# Two binder helices against RNA 2',3'-cyclic phosphodiesterase

The target is RNA 2',3'-cyclic phosphodiesterase from Ammonifex.

Target sequence: MQEKWRLFWAVPLPASLRRQLVEVQRELGFSPRSVKWVEEENLHLTVRFLGDTEAGQVDPLREAVAARLTSIKAFSLEVEKLGAFPSLKHPRVIWVGVKAHPSLFLLYQAVEEAVRGLGFAPATQPFSPHITLGRVRERAVVPGDHRWAERSYTFTPFLVDELVLYRSFLTPRGPIYSRVAAVRLSGA

Starting binder: NDEDEYEYLDDEEYERLEQIAYRLAEIWERYKDEMSPEEAEALEEIVARMMRRLQRAAWGRRRARQ

Predicted complex (target, then binder):
């Protein structure tokens, strides 16, 4: 039987942006007993979650995605406002969004087509690009307060020049992500 | 702001808007260096507006579906 890995495609974030996002987590200030904050090294922009996947699929996935990304050039992406799922009044996942950009949309569509061409089921949720900052723990409740979501933050725009296939390991202290493949976007 | 952040589209409407946005984004990516800077910027903004509609509809579908 083939070994199964939990895999997802994501855009990595530069260190400067990750540090800015950790400051946002600190300023929001919810207790670790209430919110599991995403660790700095784990902050990312998910493009396509694959779930439990045979490890032998890593090379085919990289090749299929690379083939479909040849026409997409590296682009600058801006981070935007705080949000929450399902809502700001009843937050379960706390996140920041990204400004809509045609290249990000093309990137997602190319990845979706590549993985479907390998027999993966279609994505079950619409693409909603965001960077998860933290998850409210199962039995915890944090106040729904529009004021924490209305705080003004300035983020440095960042270059999207790489798409990474990550393997997720769950540990008692949280997930560890390992890069198992990467595709670079052309430089202009 | 809160009401404008969510929009409902049924599955057919969502897919149709998504396909239109995708095709416009492809045209933009392929031809942006061949059109005037002003035309490229305008097309980029049209696609971005459509993407924002899709995003609002995605959030509305999450709320409607639980």
């Amino acid at each position: 039987m083939q070994e199964k890995w939990r895999l997802f495609w994501a855009v990595p974030l530069p260190a400067s942006l990750r540090r800015q996002l950790v400051e946002v987590q600190r300023e929001l200030g919810f207790s670790p007993r209430s919110v599991k904050w995403v660790e700095e090294e784990n902050l990312h922009l998910t493009v396509r979650f694959l779930g439990d996947t045979e490890a032998g699929q890593v090379d085919p996935l990289r090749e299929a995605v690379a083939a479909r990304l040849t026409s997409i050039k590296a682009f600058s992406l801006e981070v935007e406002k705080l949000g929450a799922f399902p809502s700001l009044k009843h937050p379960r996942v706390i996140w920041v969004g990204v400004k809509a950009h045609p290249s990000l949309f093309l990137l997602y569509q190319a990845v979706e087509e590549a993985v479907r061409g390998l027999g993966f089921a279609p994505a079950t949720q619409p693409f909603s690009p965001h960077i998860t900052l933290g998850r409210v723990r199962e039995r915890a409740v944090v106040p729904g307060d529009h004021r924490w979501a209305e705080r003004s933050y300035t983020f440095t725009p960042f270059l999207v020049d790489e798409l990474v296939l990550y393997r997720s390991f769950l540990t008692p202290r949280g997930p560890i992500y390992s890069r198992v493949a990467a595709v670079r976007l052309s430089g202009a | 702001n809160d009401e404008d952040e969510y929009e409902y589209l049924d599955d057919e409407e969502y897919e149709r808007l998504e396909q239109i946005a995708y095709r416009l984004a492809e045209i933009w990516e392929r031809y942006k260096d061949e059109m005037s800077p002003e035309e490229a910027e305008a097309l980029e903004e049209i696609v971005a507006r459509m993407m924002r509609r899709l995003q609002r509809a995605a959030w509305g579908r999450r709320r409607a579906r639980q």

Every structure and binding outcome described here comes from computation, with no experimental measurement behind it.

## Around the target's Pro129, Pro102 and Phe105

The first step, Q55T, replaces a glutamine on binder helix 2 that grazes the target's Pro129. Computed binding holds level, and the starting design remains the incumbent, the best so far and the basis for the next swap. Threonine rests more closely against Pro129, and the binder's Ala58 and Arg62 reach target Ser128, to no evident advantage.

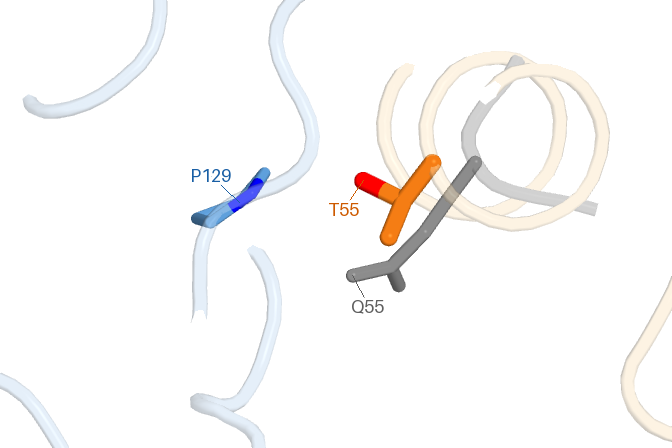
Q55T beside target Pro129, with the old side chain gray, the new one orange and the target blue. Each close-up shows one of several predicted models, with close polar atoms joined by dashes; the text goes by what most predictions agree on, which may be fewer bonds.

W28V exchanges a helix 1 tryptophan that lies against the target's His101 and Pro102. The swap is predicted to diminish binding greatly, and the binder can no longer be placed with confidence. Valine is probably too small to cover the surface that the indole ring spans.

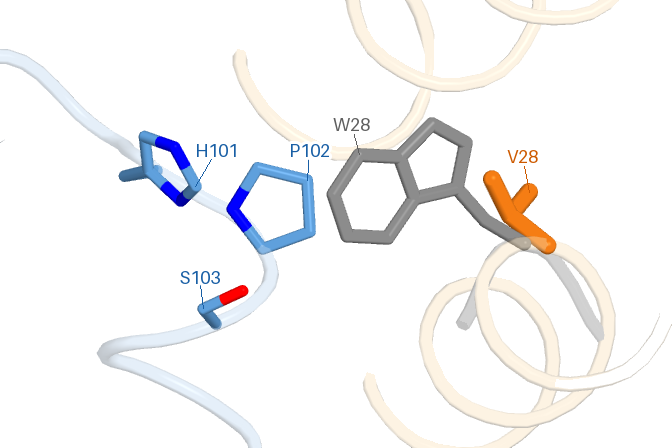
W28V laid onto the earlier pose, with target His101, Pro102 and Ser103.

Next come E29R and M51Q. On helix 1, Glu29 hydrogen-bonds to the backbone of target Lys73 and touches Leu106; on helix 2, Met51 meets target Ala100, His101 and Phe105. Computed binding goes down, and the pose becomes uncertain. Reversing a charge could break the hydrogen bond, while an amide may suit the nonpolar patch poorly; either swap could be responsible.

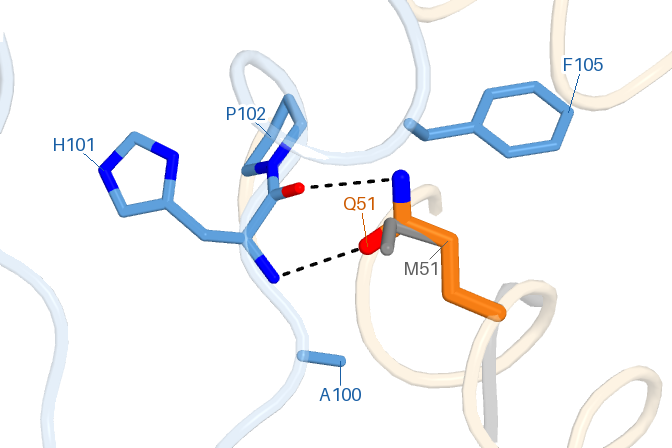
M51Q with target Ala100, His101, Pro102 and Phe105.

A48S and L54Y both alter helix 2, where Ala48 skims target Ala100 and Leu54 leans on target Phe105. The pair is predicted to boost binding and enters the incumbent. Ser48 hydrogen-bonds to the Ala100 backbone, and Tyr54 keeps the Phe105 contact. Elsewhere, binder Arg52 gains a salt bridge to target Glu80 and binder Gln55 reaches Phe105, while helix 1 gives up some packing. A small hydroxyl suits exposed backbone, and one aromatic ring suits another, but their contributions cannot be separated.

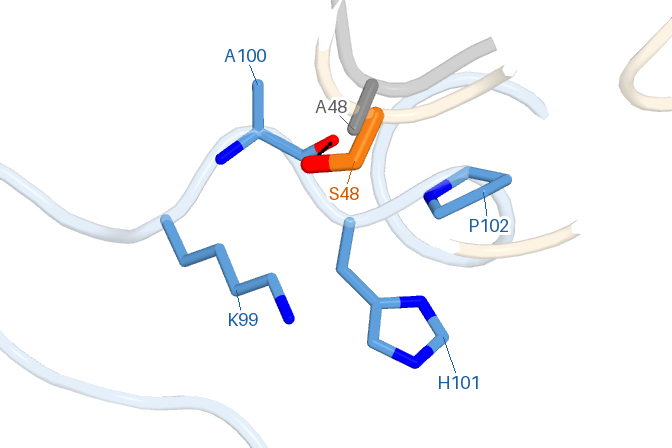
A48S with target Lys99, Ala100, His101 and Pro102.

## The binder's N-terminal loop and the flanks of the site

E5R changes a loop glutamate that brushes target Lys81, and A58R a helix 2 alanine seated against target Pro126. Computed binding goes down steeply, leaving no reliable pose. Arginine may be too bulky for the alanine's place, although a positive charge near Lys81 could also contribute.

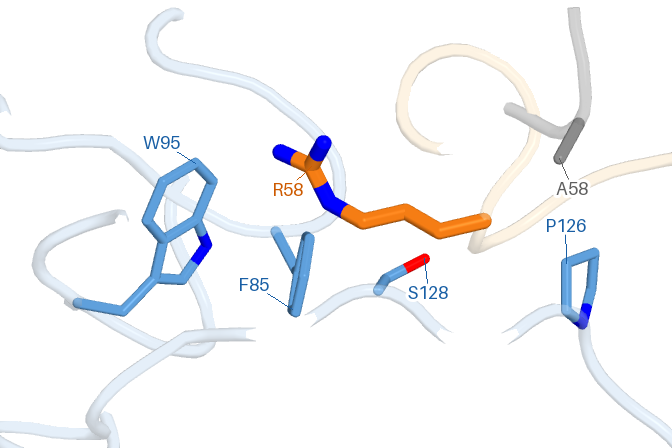
A58R laid onto the earlier pose, with target Phe85, Trp95, Pro126 and Ser128.

The following step combines E44P and Q55D on helix 2. Glu44 forms a salt bridge with target Lys99 and lies against Pro102, while Gln55 touches target Phe105. Together the swaps are predicted to diminish binding severely. No dependable pose emerges; proline may distort the helix, and aspartate would bring a charge up to a nonpolar ring.

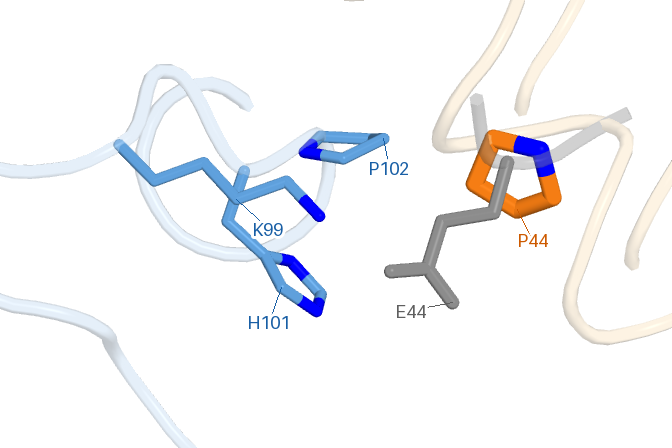
E44P laid onto the earlier pose, with target Lys99, His101 and Pro102.

In the binder's loop, E3G and Y6G replace a glutamate paired with target Lys89 and a tyrosine just reaching target Pro86. Computed binding hardly moves, so the incumbent stays. Neither glycine keeps a steady contact, which suggests that this exposed salt bridge is worth little.

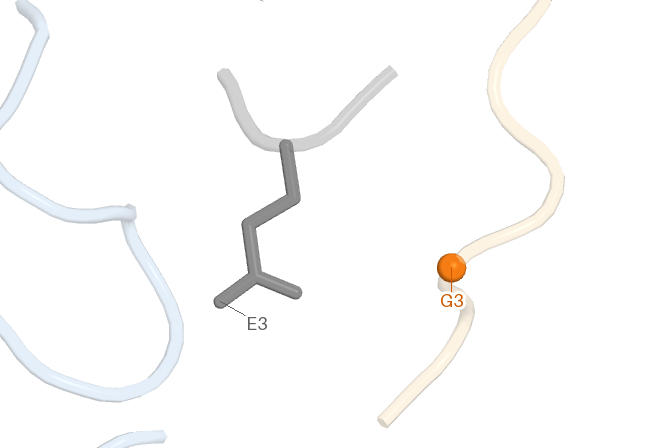
E3G, with the old binder laid onto the new pose and no target residue near enough to draw.

E44S and Y54Q act on the binder glutamate that meets target Lys99 and Pro102 and the tyrosine that meets target Phe105. A large drop in computed binding follows, and the binder's placement is unresolved. Serine probably cannot reach Lys99, and glutamine offers Phe105 no ring, but the step does not show which matters more.

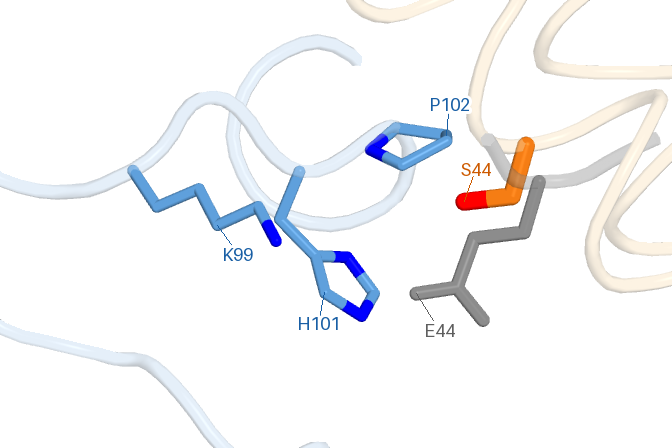
E44S with target Lys99, His101 and Pro102.

E5D shortens the loop glutamate near target Lys81, while E26Q neutralizes a helix 1 glutamate at the edge of target Leu106 and Gln109. Predicted binding is essentially unchanged, and neither swap is kept. Asp5 gains a salt bridge to Lys81 and Gln26 a hydrogen bond to Gln109. Such bonds may only repay the cost of displacing water.

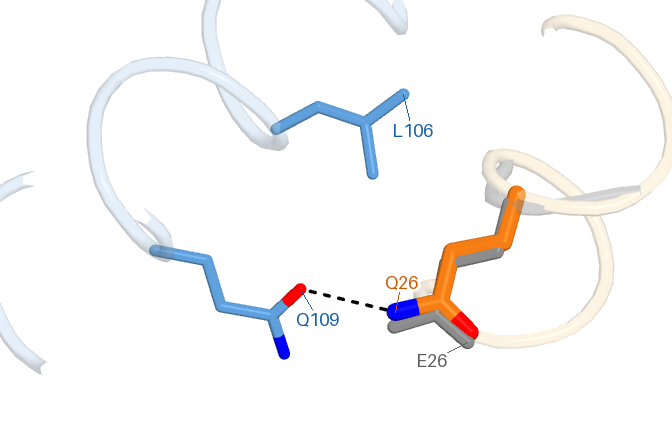
E26Q with target Leu106 and Gln109.

## Where helix 2 faces the target's Phe105

M51F, made alone, replaces the binder methionine now resting on target Ala100 and Phe105. Computed binding goes up, and Phe51 joins the incumbent. Its ring contacts target Pro102 and Phe105, and a rigid, flat side chain plausibly fits these rings better than flexible methionine does. A preference for nonpolar surface also agrees with the earlier step containing M51Q.

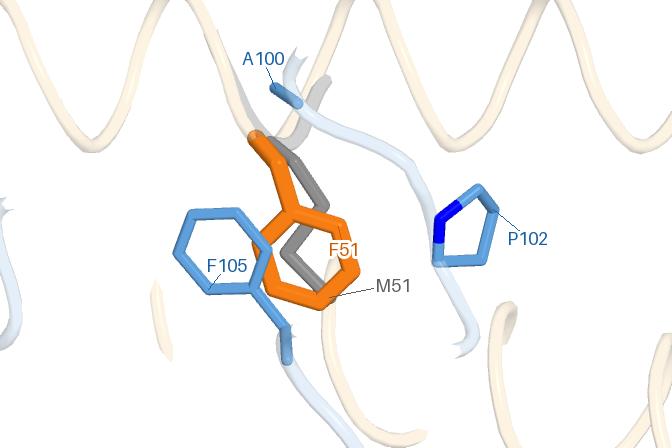
M51F with target Ala100, Pro102 and Phe105.

Q55T returns, accompanied by D2N. In this incumbent Gln55 touches target Phe105, and the loop's Asp2 has no lasting partner. The combination is predicted to boost binding, and both swaps are carried forward. Thr55 settles against target Ser128, while Asn2 only grazes target His146. Since Q55T alone was neutral in the starting design, the gain may reflect threonine's altered neighbors, the loop swap, or both.

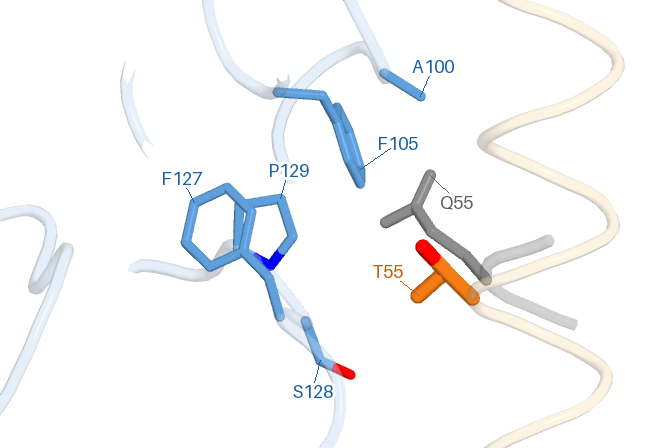
Q55T with target Ala100, Phe105, Phe127, Ser128 and Pro129.

## The rim and its charged side chains

Y6F in the loop and R63A near the end of helix 2 change residues that each lightly touch target Pro86. Computed binding stays about where it was, as does the incumbent. Phe6 meets target Phe85, Ala63 remains near Pro86, and the loop adds contacts with target Lys81, Ser87 and Leu88. Extra loop contacts seem to count for little.

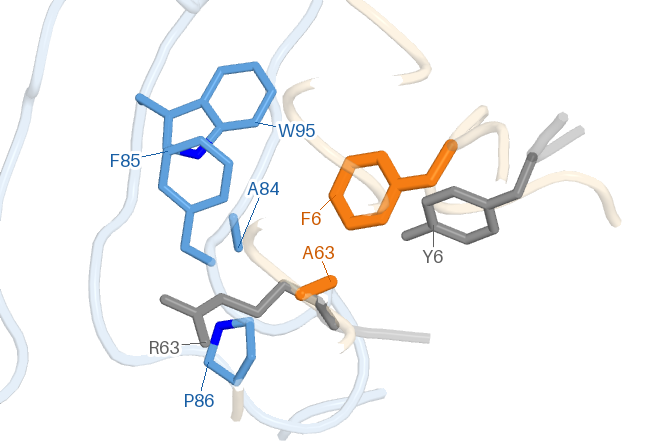
Y6F and R63A with target Ala84, Phe85, Pro86 and Trp95.

K32R replaces a helix 1 lysine with no regular target contact, and R63A again trims the arginine near target Pro86. The prediction is flat, and the pair is set aside. Arg32 lies near the like charge of target Lys73 and Ala63 makes no steady contact, with no apparent net cost.

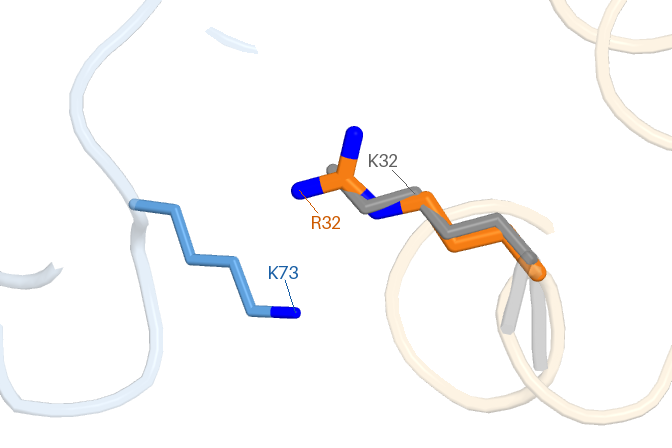
K32R with target Lys73.

E44L is a single swap of the helix 2 glutamate, which at this stage lies against target Pro102. It is predicted to diminish binding sharply. The binder adopts a different pose, in which Leu44 has no stable partner. This isolates Glu44 as important, perhaps because its charge near target Lys99 helps orient the helix; the Pro102 contact alone does not explain so large an effect.

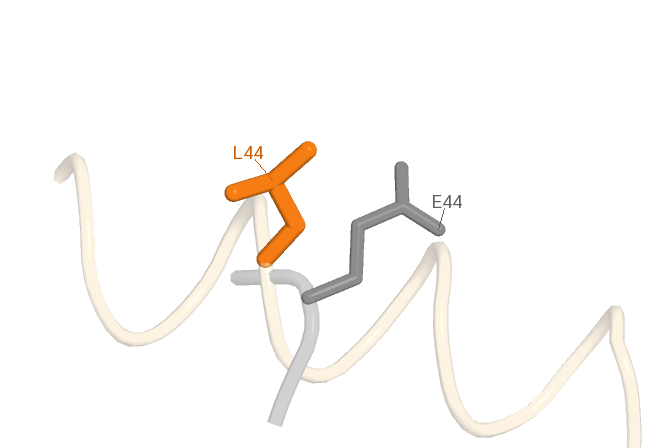
E44L, with the old binder laid onto the new pose and no target residue within drawing range.

D11P alters a helix 1 aspartate without a steady target contact, and R52Q the helix 2 arginine that pairs with target Glu80. Computed binding goes down. Pro11 is likewise unengaged, and Gln52 only skims Glu80 and target residues Val98 to Ala100. Either the missing salt bridge or proline's effect on the backbone could account for this.

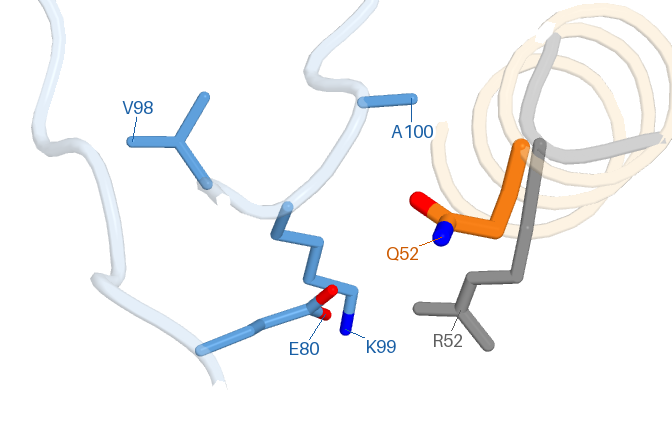
R52Q with target Glu80, Val98, Lys99 and Ala100.

R52Q is then paired with E26R, changing both the partner of target Glu80 and the glutamate bordering target Leu106 and Gln109. Computed binding is little altered, and the incumbent stands. Arg26 stays loosely beside the same residues, while Gln52 brushes target Glu80 and Ala100. Unless Arg26 compensates, the salt bridge looks dispensable.

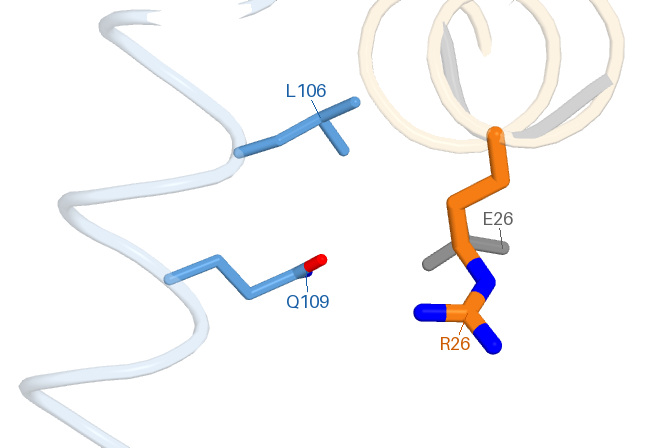
E26R with target Leu106 and Gln109.

Another step joins R52Q with R63A, replacing the binder arginines beside target Glu80 and Pro86. Predicted binding again holds steady, and neither swap is adopted. Both new residues make only glancing contact, while the loop picks up target Lys81, Ser87 and Leu88. With R52Q tolerated in both pairings, D11P becomes the likelier cause of the earlier decline.

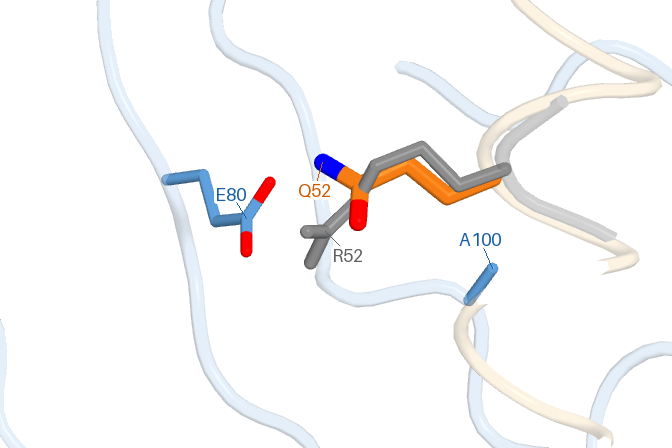
R52Q with target Glu80 and Ala100.

E44V and R63L put nonpolar side chains on helix 2, where Glu44 contacts target Pro102 and Arg63 just reaches target Pro86. Computed binding goes far down. The pose shifts, and neither new residue holds on to the target. Because position 63 tolerates alanine and E44L alone has a similar effect, losing Glu44 is the more probable cause.

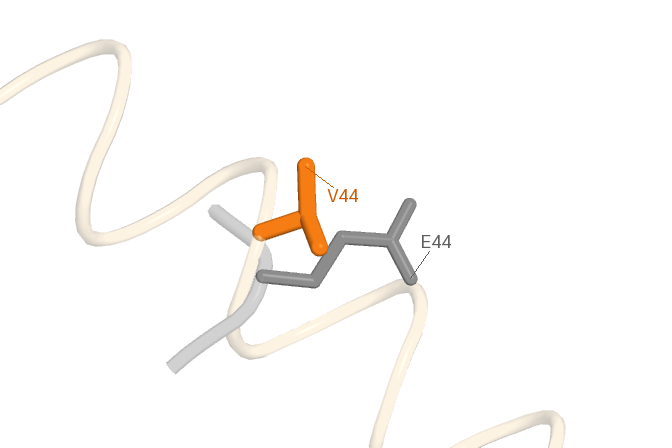
E44V, with the old binder laid onto the new pose and no target residue close enough to show.

## The interface as a whole

The best design carries D2N, A48S, M51F, L54Y and Q55T. It is predicted to bind far better than the start, and its interface is modelled with confidence.

Final binder: NNEDEYEYLDDEEYERLEQIAYRLAEIWERYKDEMSPEEAEALEEIVSRMFRRYTRAAWGRRRARQ

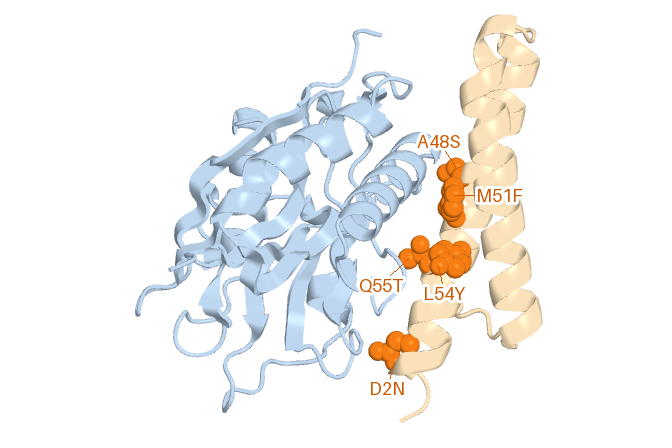
The final complex, with the target pale blue, the binder pale orange and side chains that differ from the start as orange spheres.

The predictions favor aromatic cover for the target's Pro102 and Phe105, supplied by the binder's Trp28, Phe51 and Tyr54. Single swaps support the first two, whereas Tyr54 shares its evidence with Ser48, whose hydroxyl bonds to the backbone of target Ala100. Farther along helix 2, compact Thr55 and Ala58 fit against target Ser128 and Pro126. The binder's Tyr22 against target Phe105, Ala25 against Leu106, and Trp59 against Phe85, Trp95 and Ser128 extend the interface, though they are never varied.

Among the binder's charged residues, the predictions most clearly favor glutamate at 44, since every variant lacking it fares far worse. They also disfavor a small residue at 28 and, on the weaker evidence of paired swaps, arginine at 29 or 58, glutamine at 51 or 54, aspartate at 55 and proline at 11. Salt bridges from the loop or from Arg52 appear to add little to computed binding.